# Reading an antibody interface: PqqD

Target, the pyrroloquinoline quinone biosynthesis peptide chaperone PqqD from Deinococcus (possibly one domain of it): MSLHLYRGARLRYDRTREQHVLLRAEEVTELNATAFEILSLCDGRSDAAVVAELLTRYPQADPAELAADVAEFLAEAQASQWIQRTEGTP

Starting antibody, heavy and light variable chains, each numbered straight along from its first residue: VH: EVQLVESGPSLVKPSQTLSLTCSVTGDSITRGYWNWIRKFPGNKLEFMGYILGSEITYYKPSLKSRISITRDTSKNQYFLQLNSVTAEDTATYYCARGINPNFRRGRYMDYWGQGTSVTVSS VL: DIQMTQTTSSLSASLGDGITISCRASQDISYYLNWYQQKPDGTVKLLIYYTSNLHSGVPSRFSGSGSGTDYSLTISNLEQEDIATYFCQQSYTRRATFGGGTKLEIK

Predicted structure:
Amino acid sequence: MSLHLYRGARLRYDRTREQHVLLRAEEVTELNATAFEILSLCDGRSDAAVVAELLTRYPQADPAELAADVAEFLAEAQASQWIQRTEGTP
Amino acid sequence: EVQLVESGPSLVKPSQTLSLTCSVTGDSITRGYWNWIRKFPGNKLEFMGYILGSEITYYKPSLKSRISITRDTSKNQYFLQLNSVTAEDTATYYCARGINPNFRRGRYMDYWGQGTSVTVSS
Amino acid sequence: DIQMTQTTSSLSASLGDGITISCRASQDISYYLNWYQQKPDGTVKLLIYYTSNLHSGVPSRFSGSGSGTDYSLTISNLEQEDIATYFCQQSYTRRATFGGGTKLEIK
């Protein structure tokens, strides 16, 4: 499964808020640093590839715990229509 | 305003299953973290587990073989089942909404129910 | 699991006083420490998250500090409504753990 931002969604920097945002359907959602970091990795890569990249950034993290944390974030992001999943050959 | 209310039996016999309901108003359980915590006699609090709006669950390892957390989104309720209870499960049980400001760390519970007292006794 | 210790189980103080409640973790928790208040009627409220951030609606006479393994909740200008038990909780792991609580009484 490949991870992408939800259809029509964009990550942007909002100069007025001085914060990264998700733009979707004329809505602006402020992103904390965690949300921005993971969403930036949803560029067509798999869930496993997101975890692998984060393990290189956080080498002291327990791999099983980090994988669980990422799975929880991605599930909530999908439920909020921040991301969508596609099979490798949509 | 977010409100959580626990309900269920106040007395359960040993070896039976404790079943509790958390009714949520002011927010939808289809997103976010929904926790169960209990307080033993002597003021010791124990985190038991949570369910996400996506139905991913996490259980404290020492409870994992006995605990189940489920939900009914049509009623905006989530549930605790604790199997094979003993007198040591006597506690006040709380449900609470969780906030996760950082995907790895920093979870907190911003709204709690009033708690429901459960005694496990013959 | 990370053990959280509140060595003082109860405190007695006068209205208008300031008090400090201590909490110690069994390992470095890097500021991932929350404080909760439980009133005598059983109501539980979040006071402070991430060591020092006041939750919405919490009076500014509450403050939090600390680092590493040692954390504190300070309440200044004590009021009658501050009669409660105060719990610290580490949020460094998803397996949240709590201190044993400190009961505050006002004489």

Every structure and every binding verdict below is predicted by computer; none has been measured.

## 1. Heavy positions 32 and 52

Two edits are made together in the heavy chain: G to M at position 32, in CDR-H1, and L to Q at position 52, in CDR-H2. Does this mutant improve on the starting antibody?

Prediction: the pair is expected to hurt binding badly, so the starting antibody remains the working design. There, the backbone of heavy G32 hydrogen-bonds to target E76, and heavy L52 lies against target E72 and E76. The mutant has no dependable modelled pose, so its new contacts cannot be read. One plausible inference is that methionine, far bulkier than glycine, crowds a tight spot, but the two edits are not separated here.

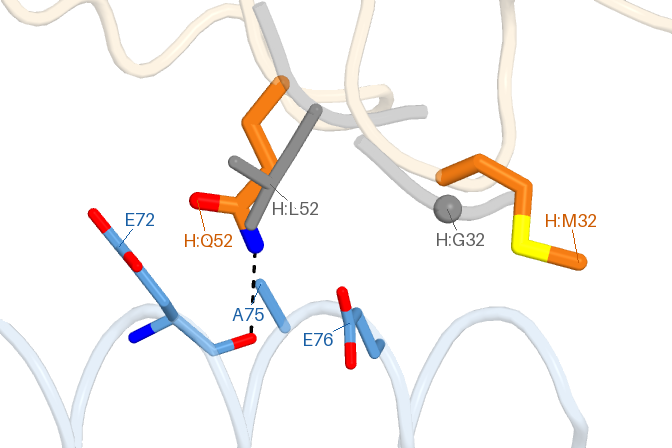
Close-up of the heavy-chain edits G to M at position 32 and L to Q at position 52, with old side chains in gray, new ones in orange and target residues E72, A75 and E76 in blue. Throughout, dashed lines are the polar contacts of just the one model drawn; the text follows the consensus of the predictions, so the two can differ.

## 2. Heavy positions 103 and 104

Both edits fall in CDR-H3: F to V at position 103 and R to P at position 104. What happens when the loop loses an aromatic ring and a positive charge?

Prediction: the double edit is predicted to be advantageous, and this mutant becomes the working design. Heavy F103 touches target T34, I38, L66, D69, V70 and F73. Its replacement, V103, touches fewer residues (T34, I38 and Y58), but its backbone now hydrogen-bonds to target T34 and Y58. Position 104 moves from target L66 to target Y58 and A61, where proline offers a compact nonpolar surface. Elsewhere, heavy S54 gains a hydrogen bond to target E76, while light R94 gives up its salt bridge with target D69. The gain likely reflects a resettled loop, and it belongs to the pair rather than to either edit.

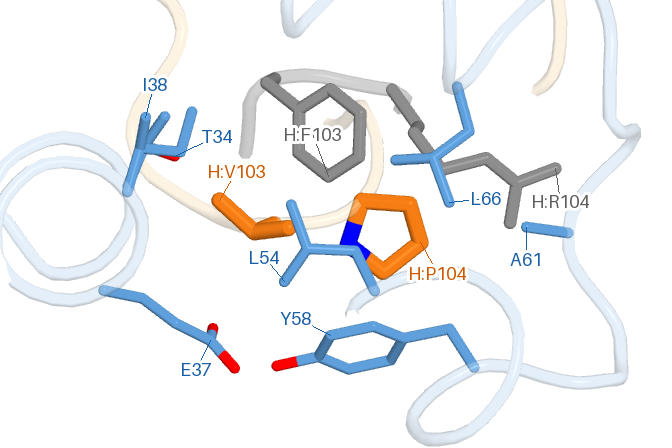
Close-up of the heavy-chain edits F to V at position 103 and R to P at position 104, the old binder laid onto the new pose, with target residues T34, E37, I38, L54, Y58, A61 and L66.

## 3. Heavy positions 33 and 56

Here Y becomes E at position 33, in CDR-H1, and I becomes H at position 56, in CDR-H2. Can the working design accept both?

Prediction: computed binding goes down sharply, and the working design is unchanged. Before the edits, heavy Y33 hydrogen-bonds to target E72 and rests against it, while heavy I56 makes only slight contact with target E72 and A75. No reliable pose is modelled afterwards. The likelier culprit is the glutamate at 33, since it would bring a negative charge towards the negative target E72, though this mutant alone cannot prove it.

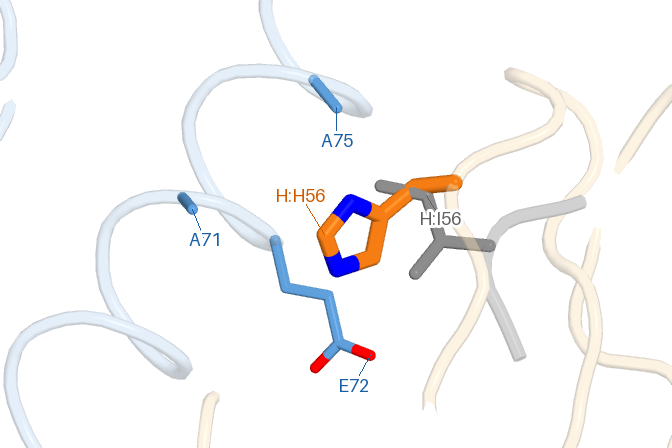
Close-up of the heavy-chain edit I to H at position 56, with target residues A71, E72 and A75.

## 4. Heavy position 103 again

A single edit, V to L at position 103, lengthens a nonpolar side chain in CDR-H3. Is longer better?

Prediction: yes, the mutant ranks higher and becomes the working design. Heavy V103 touches target T34, I38 and Y58. Heavy L103 keeps those and adds target L54, L66 and D69. There is a cost: the backbone hydrogen bond to target Y58 goes, although the one to target T34 stays, and heavy P104 loses touch with target A61. Because the edit stands alone, the gain can be assigned to it, probably because the larger nonpolar side chain covers more of the target's nonpolar surface.

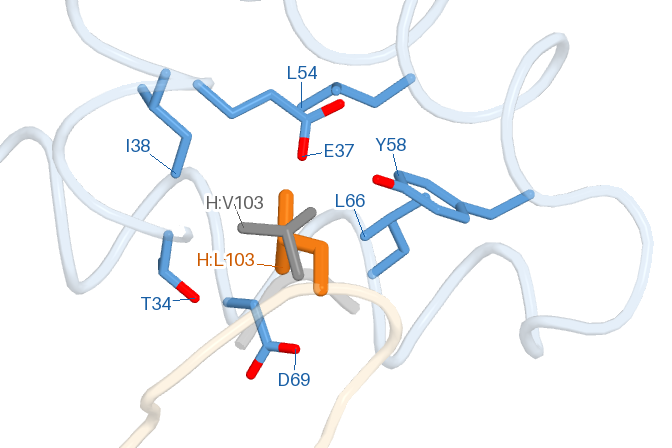
Close-up of the heavy-chain edit V to L at position 103, with target residues T34, E37, I38, L54, Y58, L66 and D69.

## 5. Heavy position 101 and light position 95

P to H at position 101 of the heavy chain, in CDR-H3, is paired with R to T at position 95 of the light chain, in CDR-L3. Does either matter?

Prediction: the pair is expected to be tolerated, with binding about level, so the working design does not change. Heavy P101 meets target A33 and T34 through backbone-to-backbone hydrogen bonding. Histidine keeps that arrangement and adds a further backbone hydrogen bond to target T34. Light position 95 has no lasting contact with the target before or after. The level result fits an interaction carried mainly by backbone, which a change of side chain can leave in place.

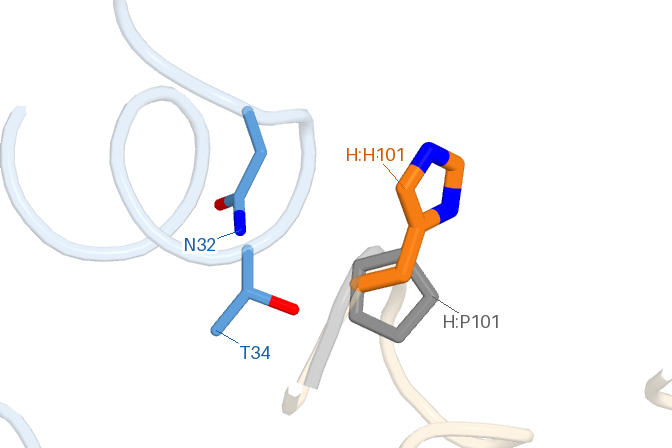
Close-up of the heavy-chain edit P to H at position 101, with target residues N32 and T34.

## 6. Heavy positions 54 and 101, light position 31

Three edits arrive at once: S to T at heavy position 54 (CDR-H2), P to V at heavy position 101 (CDR-H3) and Y to N at light position 31 (CDR-L1). All look modest. Are they?

Prediction: together they are predicted to be very damaging, and the working design is kept. Heavy S54 normally sits against target A75 and E76, and heavy P101 holds its backbone pairing with target A33 and T34. Light Y31 has no steady contact to lose. The mutant's pose is too uncertain to interpret, so the contacts do not show which edit is responsible.

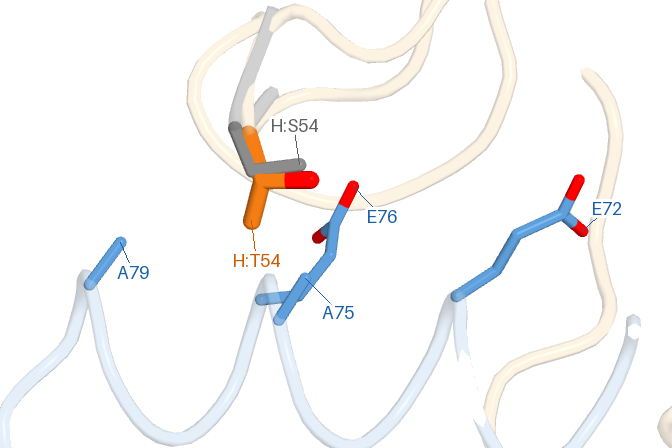
Close-up of the heavy-chain edit S to T at position 54, the variant laid onto the earlier design's pose, with target residues E72, A75, E76 and A79.

## 7. Light positions 32, 92 and 94

This mutant reworks the light chain: Y to R at position 32 (CDR-L1), Y to L at position 92 and R to Y at position 94 (both CDR-L3). Does the light chain have room for this?

Prediction: predicted affinity is far lower, and the working design stands. Light R94 has the most to lose, with a salt bridge and a backbone hydrogen bond to target E65 and contact with target A68. Light Y92 leans on target D62, and light Y32 only grazes target Q60 and A61. No trustworthy pose replaces these contacts. Removing the positive charge that faces target E65 is a reasonable suspect, but the three edits are not told apart.

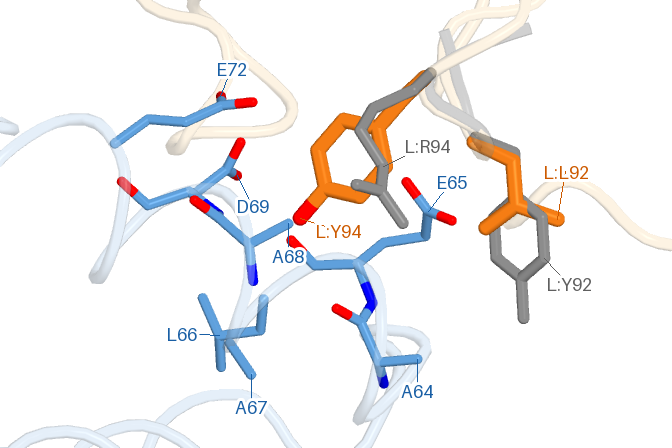
Close-up of the light-chain edits R to Y at position 94 and Y to L at position 92, the variant laid onto the earlier design's pose, with target residues A64, E65, L66, A67, A68, D69 and E72.

## 8. Heavy positions 101 and 105, light position 31

P to H at heavy position 101 returns, now with R to G at heavy position 105, also in CDR-H3, and Y to N at light position 31, in CDR-L1. Does the new company change the result?

Prediction: computed binding goes up, and this mutant becomes the working design. Heavy H101 preserves the backbone pairing with target A33 and T34. Positions 105 and 31 have no steady target contact either before or after. The visible gain is next door, where heavy N100 now hydrogen-bonds to target T34 and rests against it. Glycine's flexibility may help the loop settle, but this is only an inference. Histidine at 101 came out level in its earlier pairing, and no mutant isolates the other two edits.

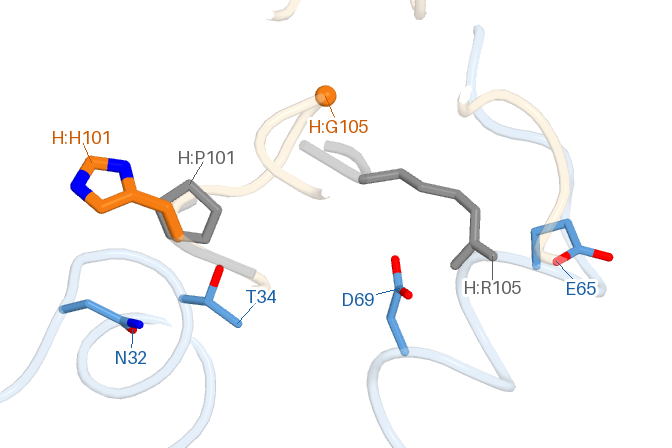
Close-up of the heavy-chain edits P to H at position 101 and R to G at position 105, with target residues N32, T34, E65 and D69.

## 9. Heavy position 52

One edit: L to Y at position 52, in CDR-H2. Tyrosine is often welcome in antibody interfaces. Is it here?

Prediction: the edit is expected to hurt a great deal, and the working design holds. Heavy L52 lies against target E72 and E76. Tyrosine keeps both and even reaches target F73, while light R94 gains a salt bridge with target E72. The neighbours pay, however: heavy Y33 loses its close contact with target E72, heavy G53 its backbone hydrogen bond to target E76, and heavy S54 its contact with target A75. The larger ring probably displaces its surroundings.

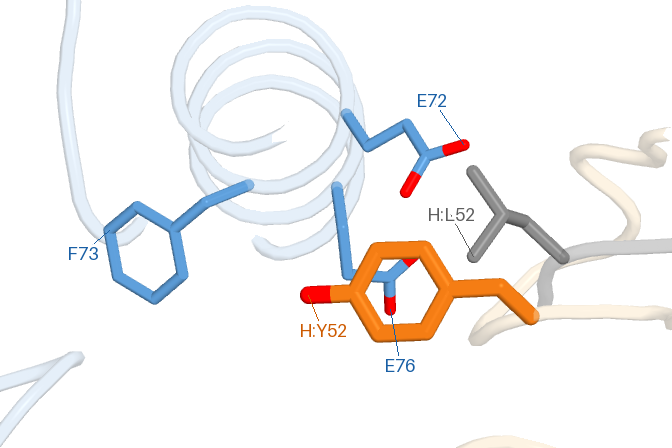
Close-up of the heavy-chain edit L to Y at position 52, with target residues E72, F73 and E76.

## 10. Heavy position 54 and light position 30

S to R at heavy position 54, in CDR-H2, puts a positive charge near an acidic stretch of the target. S to Y at light position 30, in CDR-L1, comes with it. Does the charge pay off?

Prediction: the mutant ranks lower, a plain loss rather than a collapse, and the working design stays. Heavy S54 hydrogen-bonds to target E76 through both backbone and side chain, and touches target A75. Heavy R54 lies against target A79 instead, with no salt bridge to target E76. Heavy G53 also loses its backbone hydrogen bond to target E76, and heavy R107 exchanges a salt bridge with target E72 for one with target E65. Light position 30 stays against target Q60. Arginine's size may be what spoils the close fit at 54.

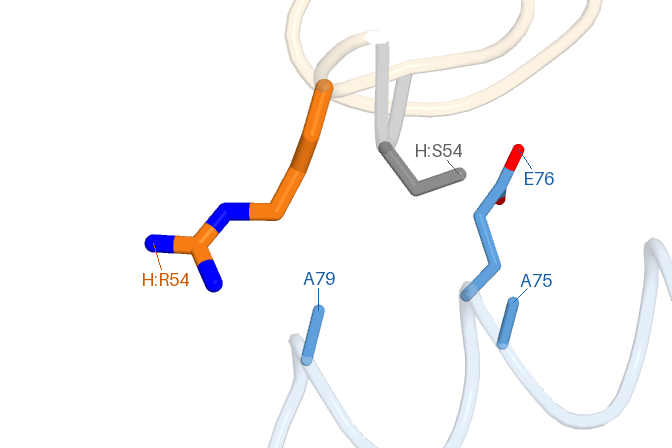
Close-up of the heavy-chain edit S to R at position 54, with target residues A75, E76 and A79.

## 11. Heavy position 33

Now Y to M at position 33, in CDR-H1, is tried alone. Can a flexible nonpolar side chain stand in for tyrosine?

Prediction: no, the swap is predicted to be severely damaging, and the working design remains. Heavy Y33 hydrogen-bonds to target E72 and lies against it; M33 keeps only a faint contact. Heavy N100 also loses its contact with target T34. Methionine lacks tyrosine's hydroxyl group, which probably explains the lost hydrogen bond.

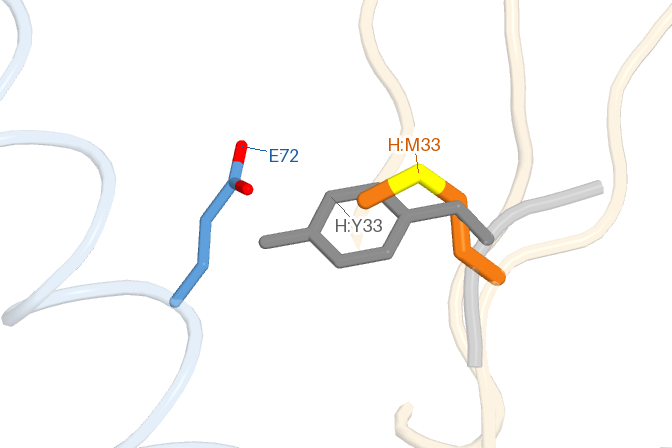
Close-up of the heavy-chain edit Y to M at position 33, with target residue E72.

## 12. Heavy position 104 and light position 93

P to I at heavy position 104 and T to D at light position 93 alter the two CDR3 loops together. What becomes of the interface between them?

Prediction: predicted affinity is much lower, and the working design is retained. Heavy P104 touches target Y58, whereas I104 turns to target A61 and L66. Light T93 is only lightly in contact with target E65, and D93 presses closer to it. Two acidic side chains side by side should repel, a likely contributor. Farther away, heavy R31 loses target W82 and heavy N100 loses its backbone hydrogen bond to target T34. The edits' shares remain unknown.

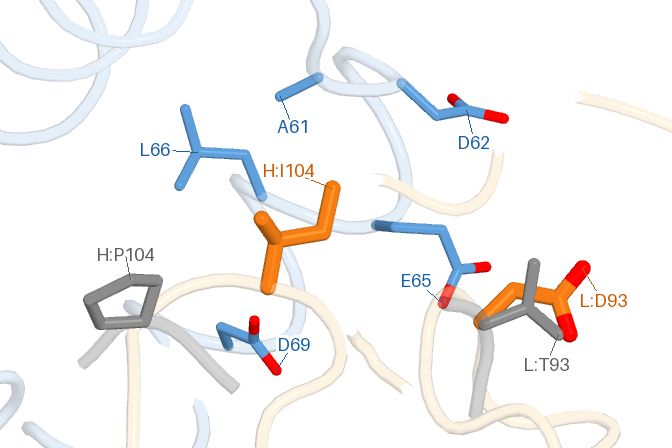
Close-up of the heavy-chain edit P to I at position 104 and the light-chain edit T to D at position 93, the old binder laid onto the new pose, with target residues A61, D62, E65, L66 and D69.

## 13. Heavy positions 54 and 100

S to T at position 54, in CDR-H2, joins N to D at position 100, in CDR-H3. Both are small changes in size. Are they small in effect?

Prediction: far from it; computed binding falls steeply, and the working design is unchanged. Heavy N100 has side-chain hydrogen bonds to target T34 and D69 and backbone ones to target N32 and T34. Heavy D100 keeps just the backbone bond to target N32 and its contact with target T34. Heavy T54 still touches target E76 but loses the hydrogen bonds to it. Trading a neutral amide for a negative charge near target D69 is probably unfavourable, though the serine edit may share the blame.

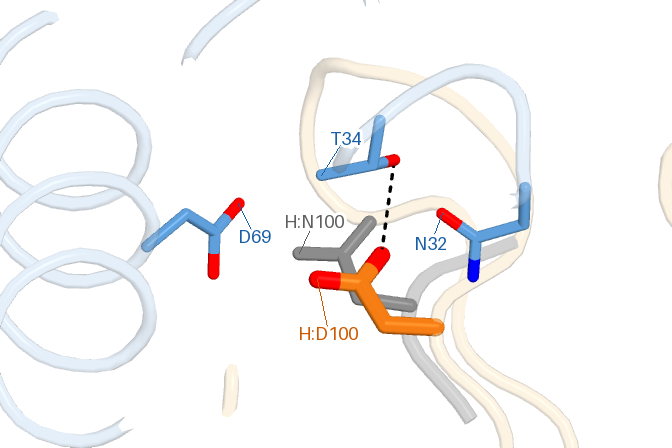
Close-up of the heavy-chain edit N to D at position 100, with target residues N32, T34 and D69.

## 14. Heavy position 101 alone

H to Y at position 101, in CDR-H3, swaps one ring for a larger one. Will the backbone pairing survive?

Prediction: it does not, and the edit is expected to hurt badly, leaving the working design in place. Heavy H101 pairs through its backbone with target A33 and T34; Y101 has little more than a light touch on target T34. Heavy N100 also loses its backbone hydrogen bond to, and contact with, target T34. Tyrosine's extra bulk may shift the loop.

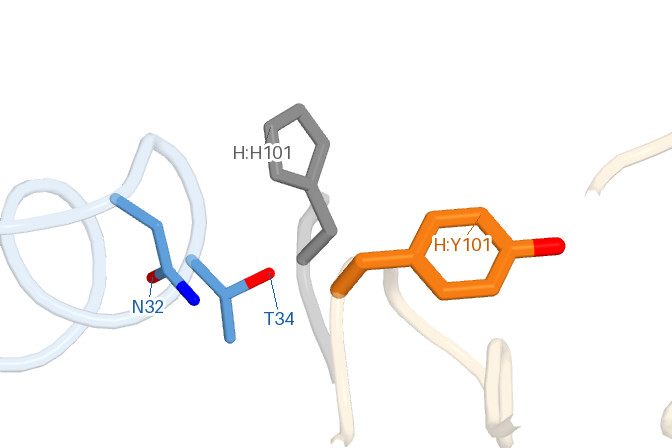
Close-up of the heavy-chain edit H to Y at position 101, with target residues N32 and T34.

## 15. Heavy positions 54, 101 and 103

Three heavy-chain edits combine: S to E at position 54 (CDR-H2), with H to R at position 101 and L to F at position 103 (both CDR-H3). Which contacts last?

Prediction: the trio ranks far lower, so the working design carries on. Heavy F103 reaches the same target residues as L103 and keeps the backbone hydrogen bond to target T34. Heavy R101 still pairs with target T34 but no longer with A33. Heavy E54 loses steady contact altogether, perhaps because its negative charge is repelled by target E76. Heavy N100 also loses its side-chain hydrogen bond to target T34. No single edit can be held responsible.

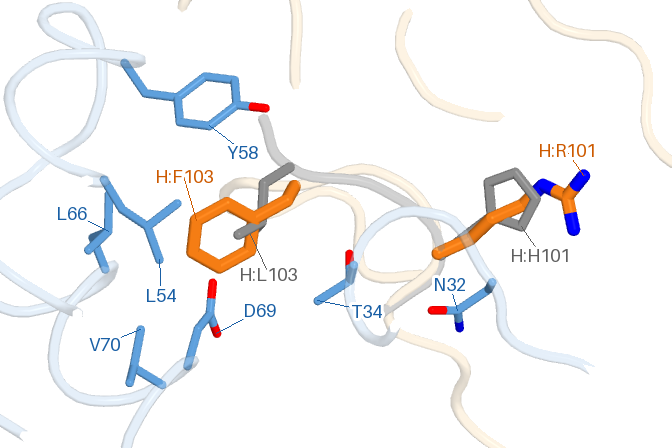
Close-up of the heavy-chain edits L to F at position 103 and H to R at position 101, with target residues N32, T34, L54, Y58, L66, D69 and V70.

## 16. Heavy position 107

R to D at position 107, in CDR-H3, reverses a charge. How much rests on it?

Prediction: a great deal, since the edit is predicted to be highly damaging and the working design is kept. Heavy R107 forms salt bridges with target D69 and E72. Heavy D107 instead places a negative charge close to target D69, so attraction very likely gives way to repulsion. A new backbone hydrogen bond from heavy H101 to target T34 does not make up for it.

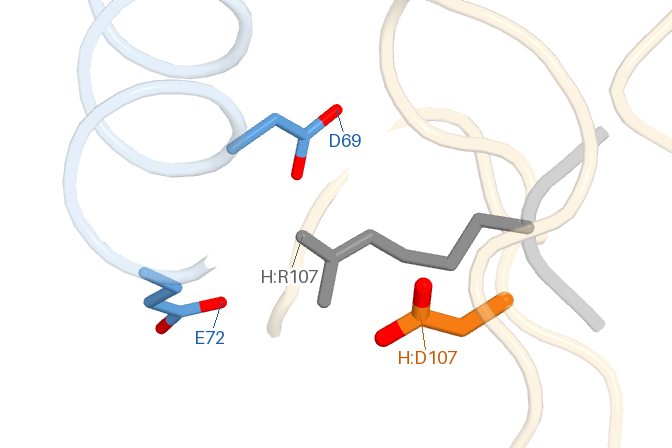
Close-up of the heavy-chain edit R to D at position 107, with target residues D69 and E72.

## The design that stands

The best design overall is the mutant from section 8. It differs from the starting antibody by H101, L103, P104 and G105 in the heavy chain and N31 in the light chain, and its predicted binding is far better than the start's.

Final antibody, heavy and light chains: VH: EVQLVESGPSLVKPSQTLSLTCSVTGDSITRGYWNWIRKFPGNKLEFMGYILGSEITYYKPSLKSRISITRDTSKNQYFLQLNSVTAEDTATYYCARGINHNLPGGRYMDYWGQGTSVTVSS VL: DIQMTQTTSSLSASLGDGITISCRASQDISNYLNWYQQKPDGTVKLLIYYTSNLHSGVPSRFSGSGSGTDYSLTISNLEQEDIATYFCQQSYTRRATFGGGTKLEIK

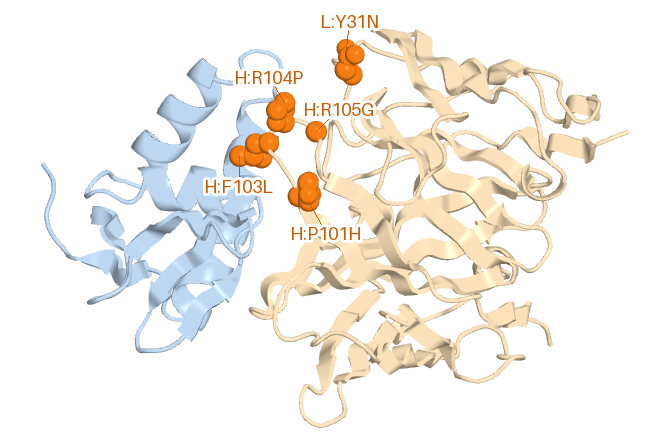
The whole final complex, with the target in pale blue, the binder in pale orange and the side chains that differ from the start as orange spheres.

## What this target wants from a binder

The predictions favor a binder that answers an acidic helix face, target E65, D69, E72 and E76, with positive charge and hydrogen bonds. Heavy R107 is the clearest case, because reversing its charge alone is costly. Light R94 appears to play a similar part, though it was changed only alongside other residues. Heavy Y33 should keep an aromatic ring with a hydroxyl group for target E72, as methionine alone fails there.

Heavy L52 favors a mid-sized nonpolar side chain: tyrosine alone is damaging, and glutamine fails in company. Heavy L103 suits the nonpolar patch around target I38, L54 and L66 and beats valine directly; phenylalanine was never compared with it alone. Next to it, heavy P104 belongs to a favored pair, and isoleucine there appears only in a failed one.

Around target A33 and T34, backbone pairing matters most. Proline and histidine at heavy 101 both keep it, while tyrosine alone disrupts it. Heavy N100 and S54 seem to need small, neutral, hydrogen-bonding side chains, but every edit to them came with others, so that advice is tentative.

Above all, the predictions favor keeping new acids away from this face. Acids at heavy 33, 54, 100 and 107 and light 93 all appear in mutants that fall far, though only the one at 107 was tested alone. Nor is extra positive charge a sure remedy: arginine at heavy 54 or 101, or at light 32, appears only in mutants that rank lower.